# An antibody against the molybdopterin synthase sulfur carrier subunit

The antibody covers a hydrophobic patch on the strands of this bacterial protein, along with a charged rim and the C-terminal tail. Both the structures and the binding outcomes here come from computation, with nothing measured.

Target: MTVKVNISYFAWLRERAGVETEQFETSAQTPAQLWTELDARHDFNTERRHLKVAVNDAFSSWDASLADGDRIVFIPPVSGG

Starting antibody: VH: QVQLVQSGAEVKKPGSSVKVSCKASGGSIRDDLISWVRQAPGQGLEWMGWILPVIRLRNYAQKFQGRVIITADESSNTAYMELNSLKSEDTAVYYCAKALLEYDDSTGNIYFGGLDIWGQGTMVTVSS VL: DIVLTQTPLSLPVSLGDQASISCRSSQSLTDGPWPPEYHWYLQKPGQSPKLLIYKVSNRASGVPDRFSGSGSGTDFTLKISRVEAEDLGVYFCSQDDDLLPTTFGAGTKLELK

Backbone model:
Amino acid sequence: MTVKVNISYFAWLRERAGVETEQFETSAQTPAQLWTELDARHDFNTERRHLKVAVNDAFSSWDASLADGDRIVFIPPVSGG
Amino acid sequence: QVQLVQSGAEVKKPGSSVKVSCKASGGSIRDDLISWVRQAPGQGLEWMGWILPVIRLRNYAQKFQGRVIITADESSNTAYMELNSLKSEDTAVYYCAKALLEYDDSTGNIYFGGLDIWGQGTMVTVSS
Amino acid sequence: DIVLTQTPLSLPVSLGDQASISCRSSQSLTDGPWPPEYHWYLQKPGQSPKLLIYKVSNRASGVPDRFSGSGSGTDFTLKISRVEAEDLGVYFCSQDDDLLPTTFGAGTKLELK
Repeated sequence: MTVKVNISYFAWLRERAGVETEQFETSAQTPAQLWTELDARHDFNTERRHLKVAVNDAFSSWDASLADGDRIVFIPPVSGG
Repeated sequence: QVQLVQSGAEVKKPGSSVKVSCKASGGSIRDDLISWVRQAPGQGLEWMGWILPVIRLRNYAQKFQGRVIITADESSNTAYMELNSLKSEDTAVYYCAKALLEYDDSTGNIYFGGLDIWGQGTMVTVSS
Repeated sequence: DIVLTQTPLSLPVSLGDQASISCRSSQSLTDGPWPPEYHWYLQKPGQSPKLLIYKVSNRASGVPDRFSGSGSGTDFTLKISRVEAEDLGVYFCSQDDDLLPTTFGAGTKLELK
């Protein structure tokens, strides 16, 4: 079973993906599975342990259940020193 | 540059709700992190939550989870904090504040610092 | 939950004195992808808090160079080399991650002897 999700990219992930947002059809059931697919698609070359994920405007666990129409944001580390 | 102007003082009964507004001027709130901090009389500062409108992200302090709703209206350039099920211990001055934002053009990184710009505060009194 | 412990809670001074305020975090937040950041604020009577120092040691815009911040690990210090009347008020330290503000110290009241 696939779902359509709306993905937003932030900071350097946006630059690497080349788009600010995309609608994406996926069989992933969790943000963790979705990240694996998107990392392969966009060659982010970043493990999810280095990111935070938000689902529907709030931080989420990587093991949450994705639903059709979910809005998902991947948030990379912002280093400042 | 950016200024934050909050709505006026309110007197509320226990069990009711309050919605405080925070209107920005001198720039759009879309790219700002707007934080809400309260201070009970004679007490210290207590963080409640924040919103980052550009990616539609909200985060609430555990203590307020389920009672606080923070929103932003980009068209009116205004952030809002709504606190429900008010109790007498919710009597406080409520501040909105904008985080210091630094952008590094060479790396594409965004750095958020401390709360740089503060509203004037809104006194909310909860009494029967 | 992180606790920031400020010492002292009250600091009586004479104008011209050097003042030092300490902030200690109950733990370092190094487990996440984002390092913790530490800031200092001054709240004068009847006013909103004002950012003085961000990211341990950086002075905010308009803050005189008599204010300095330092520290590492869990121990952070704000120093005022020569206290002026406009410096009186309550000083708060804070700790946050990028995008994840967490806590404030209880405050240190800087007041005249």

Numbering is sequential along each chain. Antibody residues are marked heavy or light, and all others belong to the target. Each design is made from, and compared with, the best so far, called the parent.

## CDR-H2 and the target's strands

What do heavy I55P and Y111R do alongside light K55R and L100S? Heavy Ile55 rests on Phe10, Val73 and Ile75, and heavy Tyr111 on Val78 and Ser79; light Lys55 grazes Gly80, while light Leu100 has no lasting contact. Predicted binding is far weaker. No reliable pose emerges, so the cause cannot be traced to one mutation.

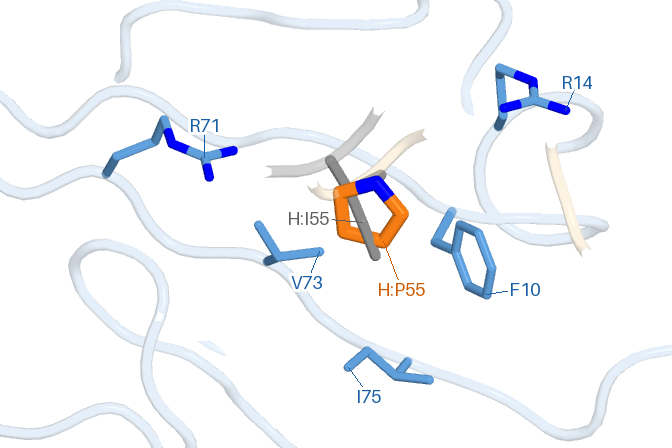
Heavy I55P near Phe10, Val73 and Ile75, with the old side chain gray, the new one orange and target residues blue. In every panel, a dashed line is a polar contact in that particular model; a bond that most other predictions lack is treated as absent in the text.

How about heavy R56S with L57S? Heavy Arg56 lies against the like-charged Arg71, and heavy Leu57 against Ala58 and Phe59. The modelled interface deteriorates sharply, and its arrangement becomes uncertain. Two small serines may leave too much surface uncovered.

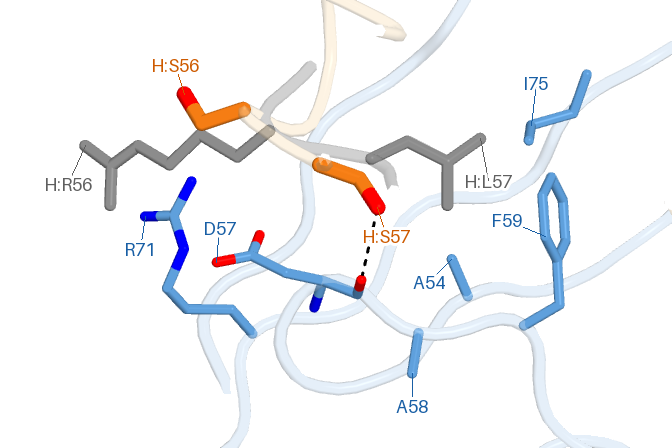
Heavy R56S and L57S near Asp57, Ala58, Phe59 and Arg71.

## CDR-H3 and the target's tail

What follows from heavy L101S, at a CDR-H3 position with no regular target contact? It is predicted to boost binding greatly, and this design becomes the parent. The serine stays off the target too, but heavy Gly108 and Asn109 gain hydrogen bonds to the backbones of Trp12 and Pro77, respectively, and heavy Tyr111 reaches Gly81. The smaller residue probably lets the loop settle differently.

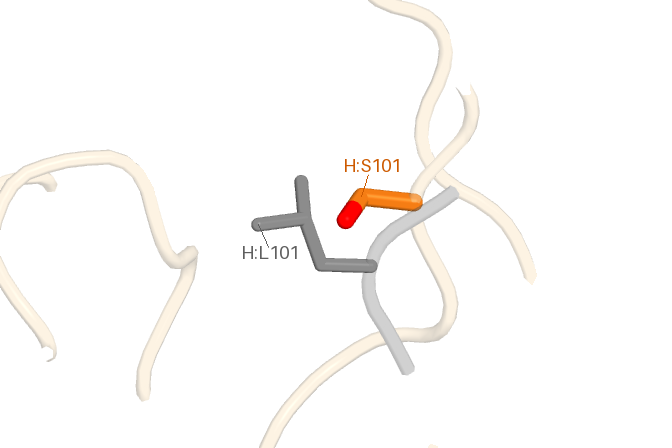
Heavy L101S, with no target residue close enough to draw.

What if heavy I110M joins light L99F? Heavy Ile110 touches Phe10, and light Leu99 touches Phe59 and Val78. The pair is computed to be unfavorable. Both replacements keep those partners, but heavy Asn109 loses Trp12 and Pro77, and heavy Tyr111 loses Val78, suggesting a displaced CDR-H3.

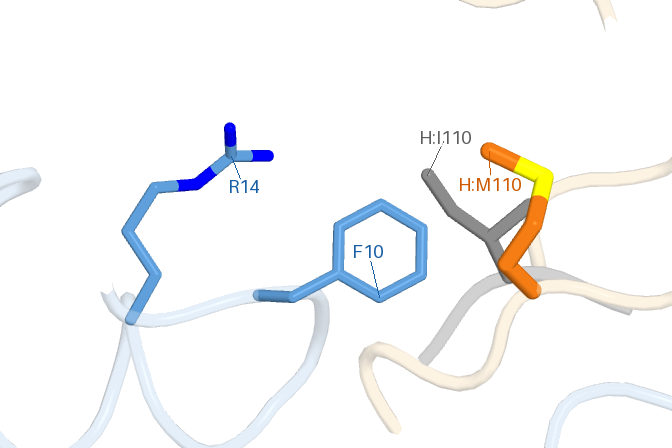
Heavy I110M near Phe10 and Arg14.

## The charged rim and neighboring loops

What does heavy R58Q do? Heavy Arg58 holds Asp57 through a salt bridge and a backbone hydrogen bond. Predicted binding is about the same, and the parent stays. Glutamine only skims Asp57, but heavy Arg56 takes up a salt bridge to it, which may compensate.

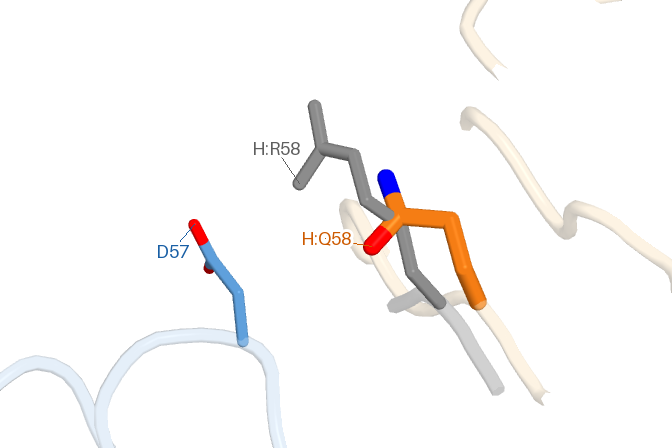
Heavy R58Q beside Asp57.

How do heavy L57R, G108S, I110N and Y111I fare together? Heavy Leu57 covers Ala58 and Phe59, heavy Gly108 bonds to Trp12's backbone, heavy Ile110 meets Phe10, and heavy Tyr111 lines the tail from Val78 to Gly81. The set is predicted to diminish binding severely. The model finds no dependable placement; putting polar groups against hydrophobic surface is one possible cause.

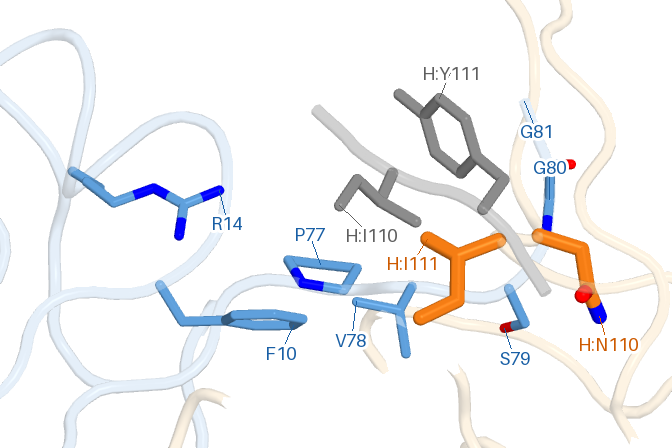
Heavy I110N and Y111I, overlaid on the parent's pose, near Phe10 and the tail from Pro77 to Gly81.

What comes of heavy D31E with L57I? Heavy Asp31 brushes Arg14, and heavy Leu57 sits on Ala58 and Phe59. The modelled interface deteriorates. Glutamate forms a salt bridge with Arg14 but approaches the like-charged Glu20. Isoleucine touches Ala54, Asp57 and Phe59, while heavy Arg58 loses its backbone bond to Asp57. Either disturbance could outweigh the new bridge.

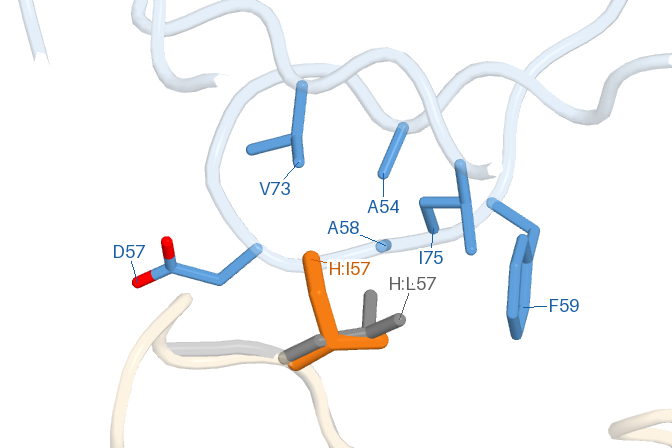
Heavy L57I near Ala54, Asp57, Ala58 and Phe59.

And heavy D32F, V54D and D105Y with light D98E? Heavy Asp32 and Asp105 have no persistent contacts, and heavy Val54 touches Phe10. Light Asp98 pairs with Lys52 and hydrogen-bonds to Val78 and Ser79. Predicted binding is stronger, so all four carry forward. Heavy Asp54 keeps Phe10 and adds a salt bridge to Arg14, while light Glu98 retains the Lys52 bridge but gives up the hydrogen bonds. The new aromatics stay off the target. The Arg14 pairing plausibly helps, though its share is not isolated.

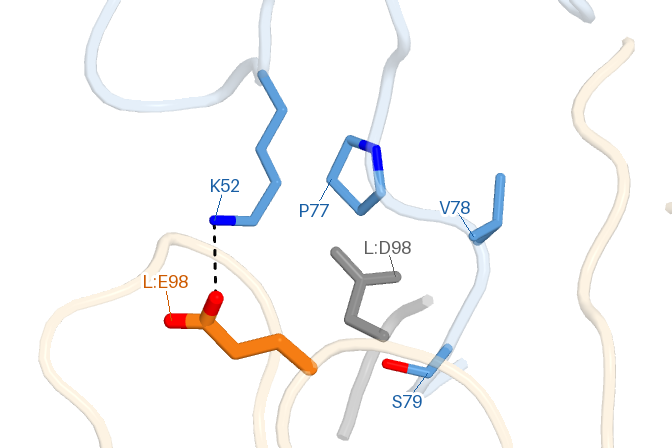
Light D98E near Lys52, Pro77, Val78 and Ser79.

## CDR-H3 and CDR-L3 around Trp12 and Val78

What happens with heavy R56K, Y103E and F112I plus light L99F? Heavy Arg56 now pairs with Asp57, and heavy Tyr103 hydrogen-bonds to Glu15. Heavy Phe112 touches Phe10 and Val78, also bonding to the latter's backbone, and light Leu99 meets Phe59. This combination is computed to be highly unfavorable. Light Phe99 spreads across Phe10, Phe59, Ile75 and Val78, but heavy Lys56 lacks the Asp57 bridge, and heavy Glu103 and Ile112 disengage. CDR-H3 also loses its bonds to Trp12 and Pro77, so the added packing seems a poor trade.

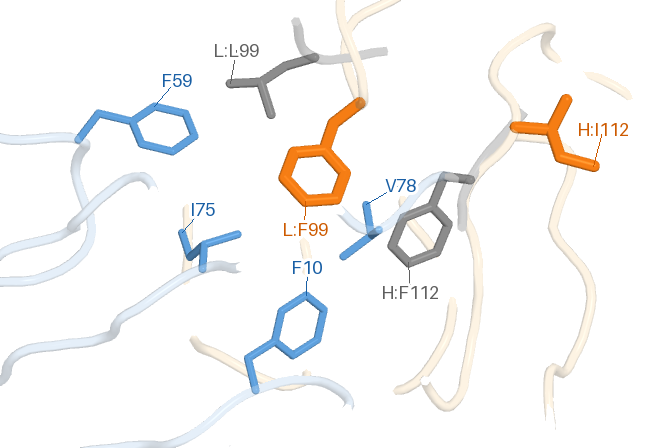
Light L99F and heavy F112I near Phe10, Phe59, Ile75 and Val78.

Where do heavy Y103T, I110L, Y111V and F112I lead? In order, the parent's residues contact Glu15, Ala11, the tail, and Phe10 with Val78. Binding is predicted to weaken. Heavy Leu110 reaches Phe10 and Val78, but heavy Thr103 loses Glu15, heavy Val111 scarcely meets the tail, and heavy Ile112 keeps only packing against Val78. The smaller side chains likely lack the reach of the rings they replace.

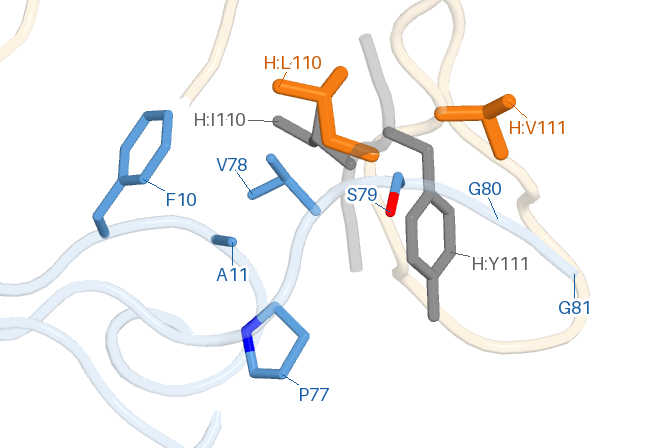
Heavy I110L and Y111V near Phe10, Ala11 and the tail from Pro77 to Gly81.

What about heavy F32L, T107S and N109H with light E98Q? Heavy Phe32 is off the target, heavy Thr107 skims Trp12, heavy Asn109 touches Trp12 and bonds to Pro77's backbone, and light Glu98 pairs with Lys52. The modelled interface deteriorates greatly. Histidine keeps Trp12 but loses the Pro77 bond, and neutral glutamine leaves Lys52 for Val78. These polar losses are the likeliest explanation, since the other two positions show no change in contacts.

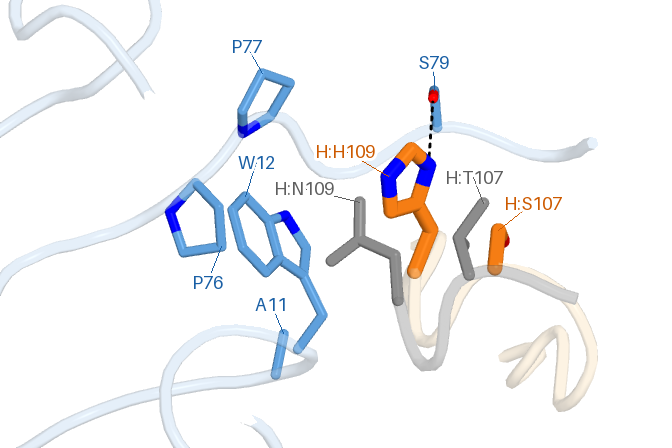
Heavy N109H and T107S near Trp12, Pro76 and Pro77.

## The Phe10 patch and the light-chain loops

What does heavy I55M do alone? Heavy Ile55 nestles among Phe10, Val73 and Ile75, with a backbone hydrogen bond to Arg71. Predicted binding is much weaker. Methionine keeps Phe10 and Val73 but trades Ile75 and the Arg71 bond for Ser8 and Tyr9, while heavy Asn109 releases Trp12 and Pro77. The site appears to need isoleucine's compact, branched shape as well as its hydrophobicity.

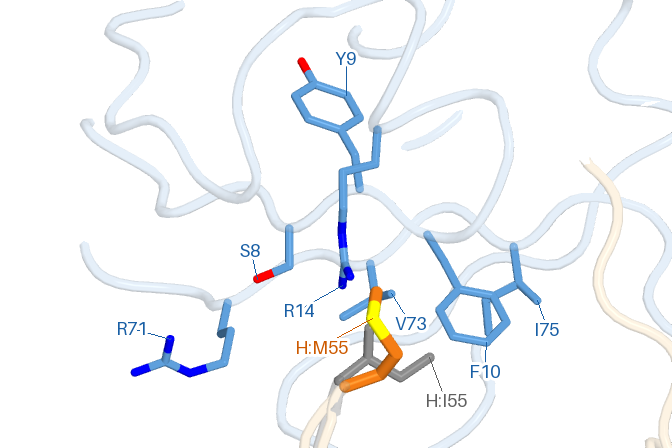
Heavy I55M among Ser8, Tyr9, Phe10, Val73 and Ile75.

What is the effect of light D97N and P101E, where neither original residue holds a target contact? The modelled interface improves, giving a new parent. Light Asn97 just grazes Ser79, and light Glu101 stays clear. Light Trp34 gains His50 and Leu51, and light Leu100 gains Val78, although light Pro33 loses His50 and Lys52 and heavy Asp54 leaves Phe10. The benefit may come indirectly, through loop shape.

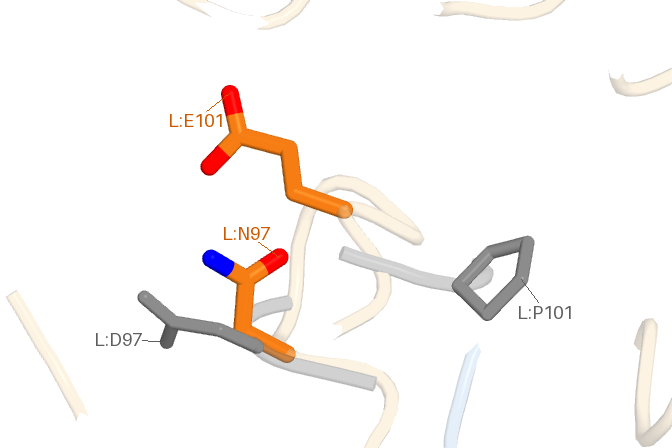
Light D97N and P101E, with no target residue near enough to show.

How does the design with heavy D54N, I55Y, R58F and Y111I perform? Heavy Asp54 and Arg58 pair with Arg14 and Asp57, respectively; heavy Ile55 fills the Phe10 patch, and heavy Tyr111 follows the tail. These mutations are predicted to diminish binding drastically. No trustworthy pose remains, perhaps because charge pairing and close packing are disturbed together.

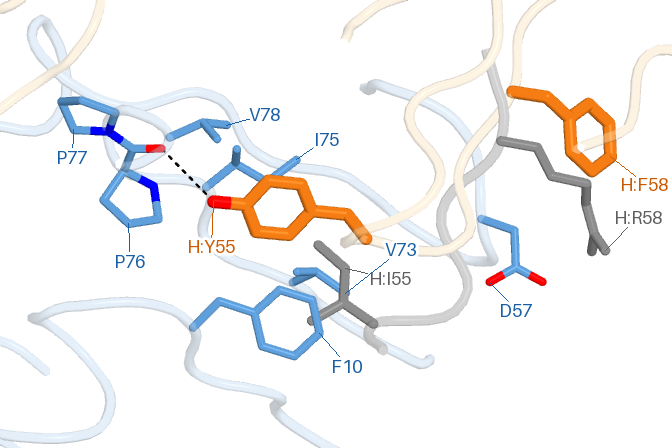
Heavy I55Y and R58F near Phe10, Asp57, Val73 and Ile75.

What if heavy D54V and Y105D restore the starting residues, alongside light P35S and Y38F? Heavy Asp54 pairs with Arg14 and light Pro35 brushes Ser79 and Gly80, while heavy Tyr105 and light Tyr38 have no stable contacts. The design is computed to be unfavorable. Valine touches Phe10 but cannot form the salt bridge, and light Glu98 and Leu99 lose packing against Lys52. This fits a useful Arg14 pairing without proving it.

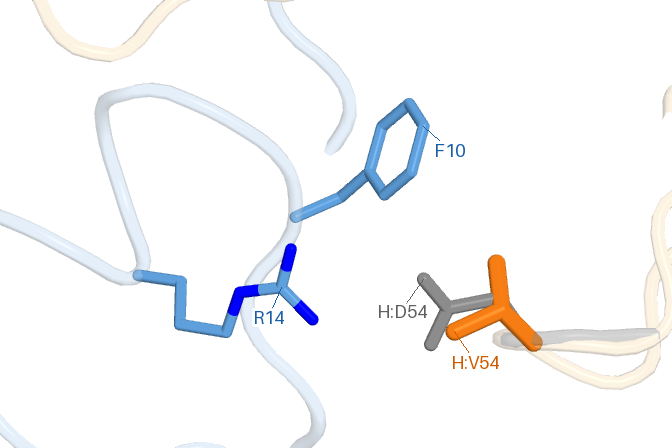
Heavy D54V near Phe10 and Arg14.

How does heavy I110L fare by itself? Heavy Ile110 only lightly touches Ala11, Pro77 and Val78. Predicted binding is essentially unchanged, and the parent is kept. Leucine meets Phe10, while heavy Asn109 swaps its Pro77 bond and Trp12 packing for a hydrogen bond to Trp12. This tolerance suggests that the earlier setback involving heavy I110L arose from the accompanying mutations.

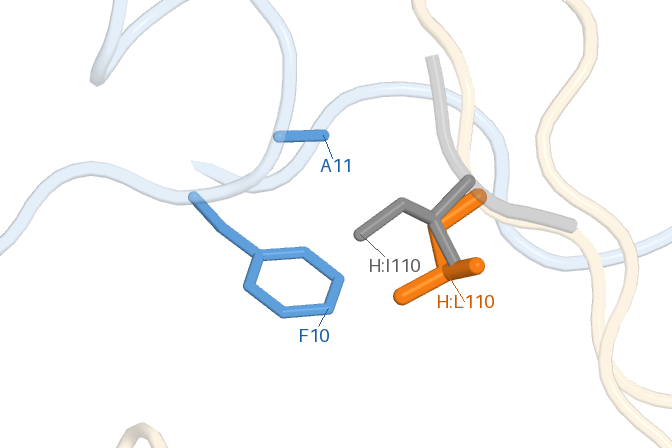
Heavy I110L near Phe10 and Ala11.

## The whole interface

The best design carries heavy D32F, V54D, L101S and D105Y with light D97N, D98E and P101E. Its modelled interface is confident, and its predicted binding is far stronger than the starting antibody's.

Final antibody: VH: QVQLVQSGAEVKKPGSSVKVSCKASGGSIRDFLISWVRQAPGQGLEWMGWILPDIRLRNYAQKFQGRVIITADESSNTAYMELNSLKSEDTAVYYCAKALSEYDYSTGNIYFGGLDIWGQGTMVTVSS VL: DIVLTQTPLSLPVSLGDQASISCRSSQSLTDGPWPPEYHWYLQKPGQSPKLLIYKVSNRASGVPDRFSGSGSGTDFTLKISRVEAEDLGVYFCSQDNELLETTFGAGTKLELK

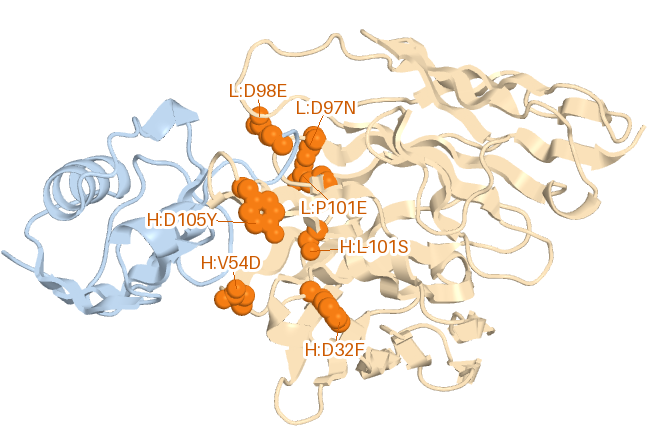
The final complex, with the target pale blue, the antibody pale orange and side chains that differ from the start as orange spheres.

The predictions favor a closely fitted hydrophobic center: isoleucine at heavy 55 against Phe10, Val73 and Ile75, and leucine at heavy 57 against Phe59. Along the tail they favor aromatic heavy Tyr111 and Phe112, with heavy Asn109 near Trp12 and Pro77. At the rim they favor acids at heavy 54 and light 98, facing Arg14 and Lys52, and an arginine within reach of Asp57. Most of these preferences are inferred from combined mutations.

The clearest single predicted gain is serine at heavy 101, which appears to act through CDR-H3 without touching the target. Heavy 58 tolerates glutamine, and heavy 110 accepts leucine. The predictions argue against methionine at heavy 55 and, less directly, against shrinking the CDR-H3 aromatics, neutralizing the rim-facing acids, or adding bulk at light 99.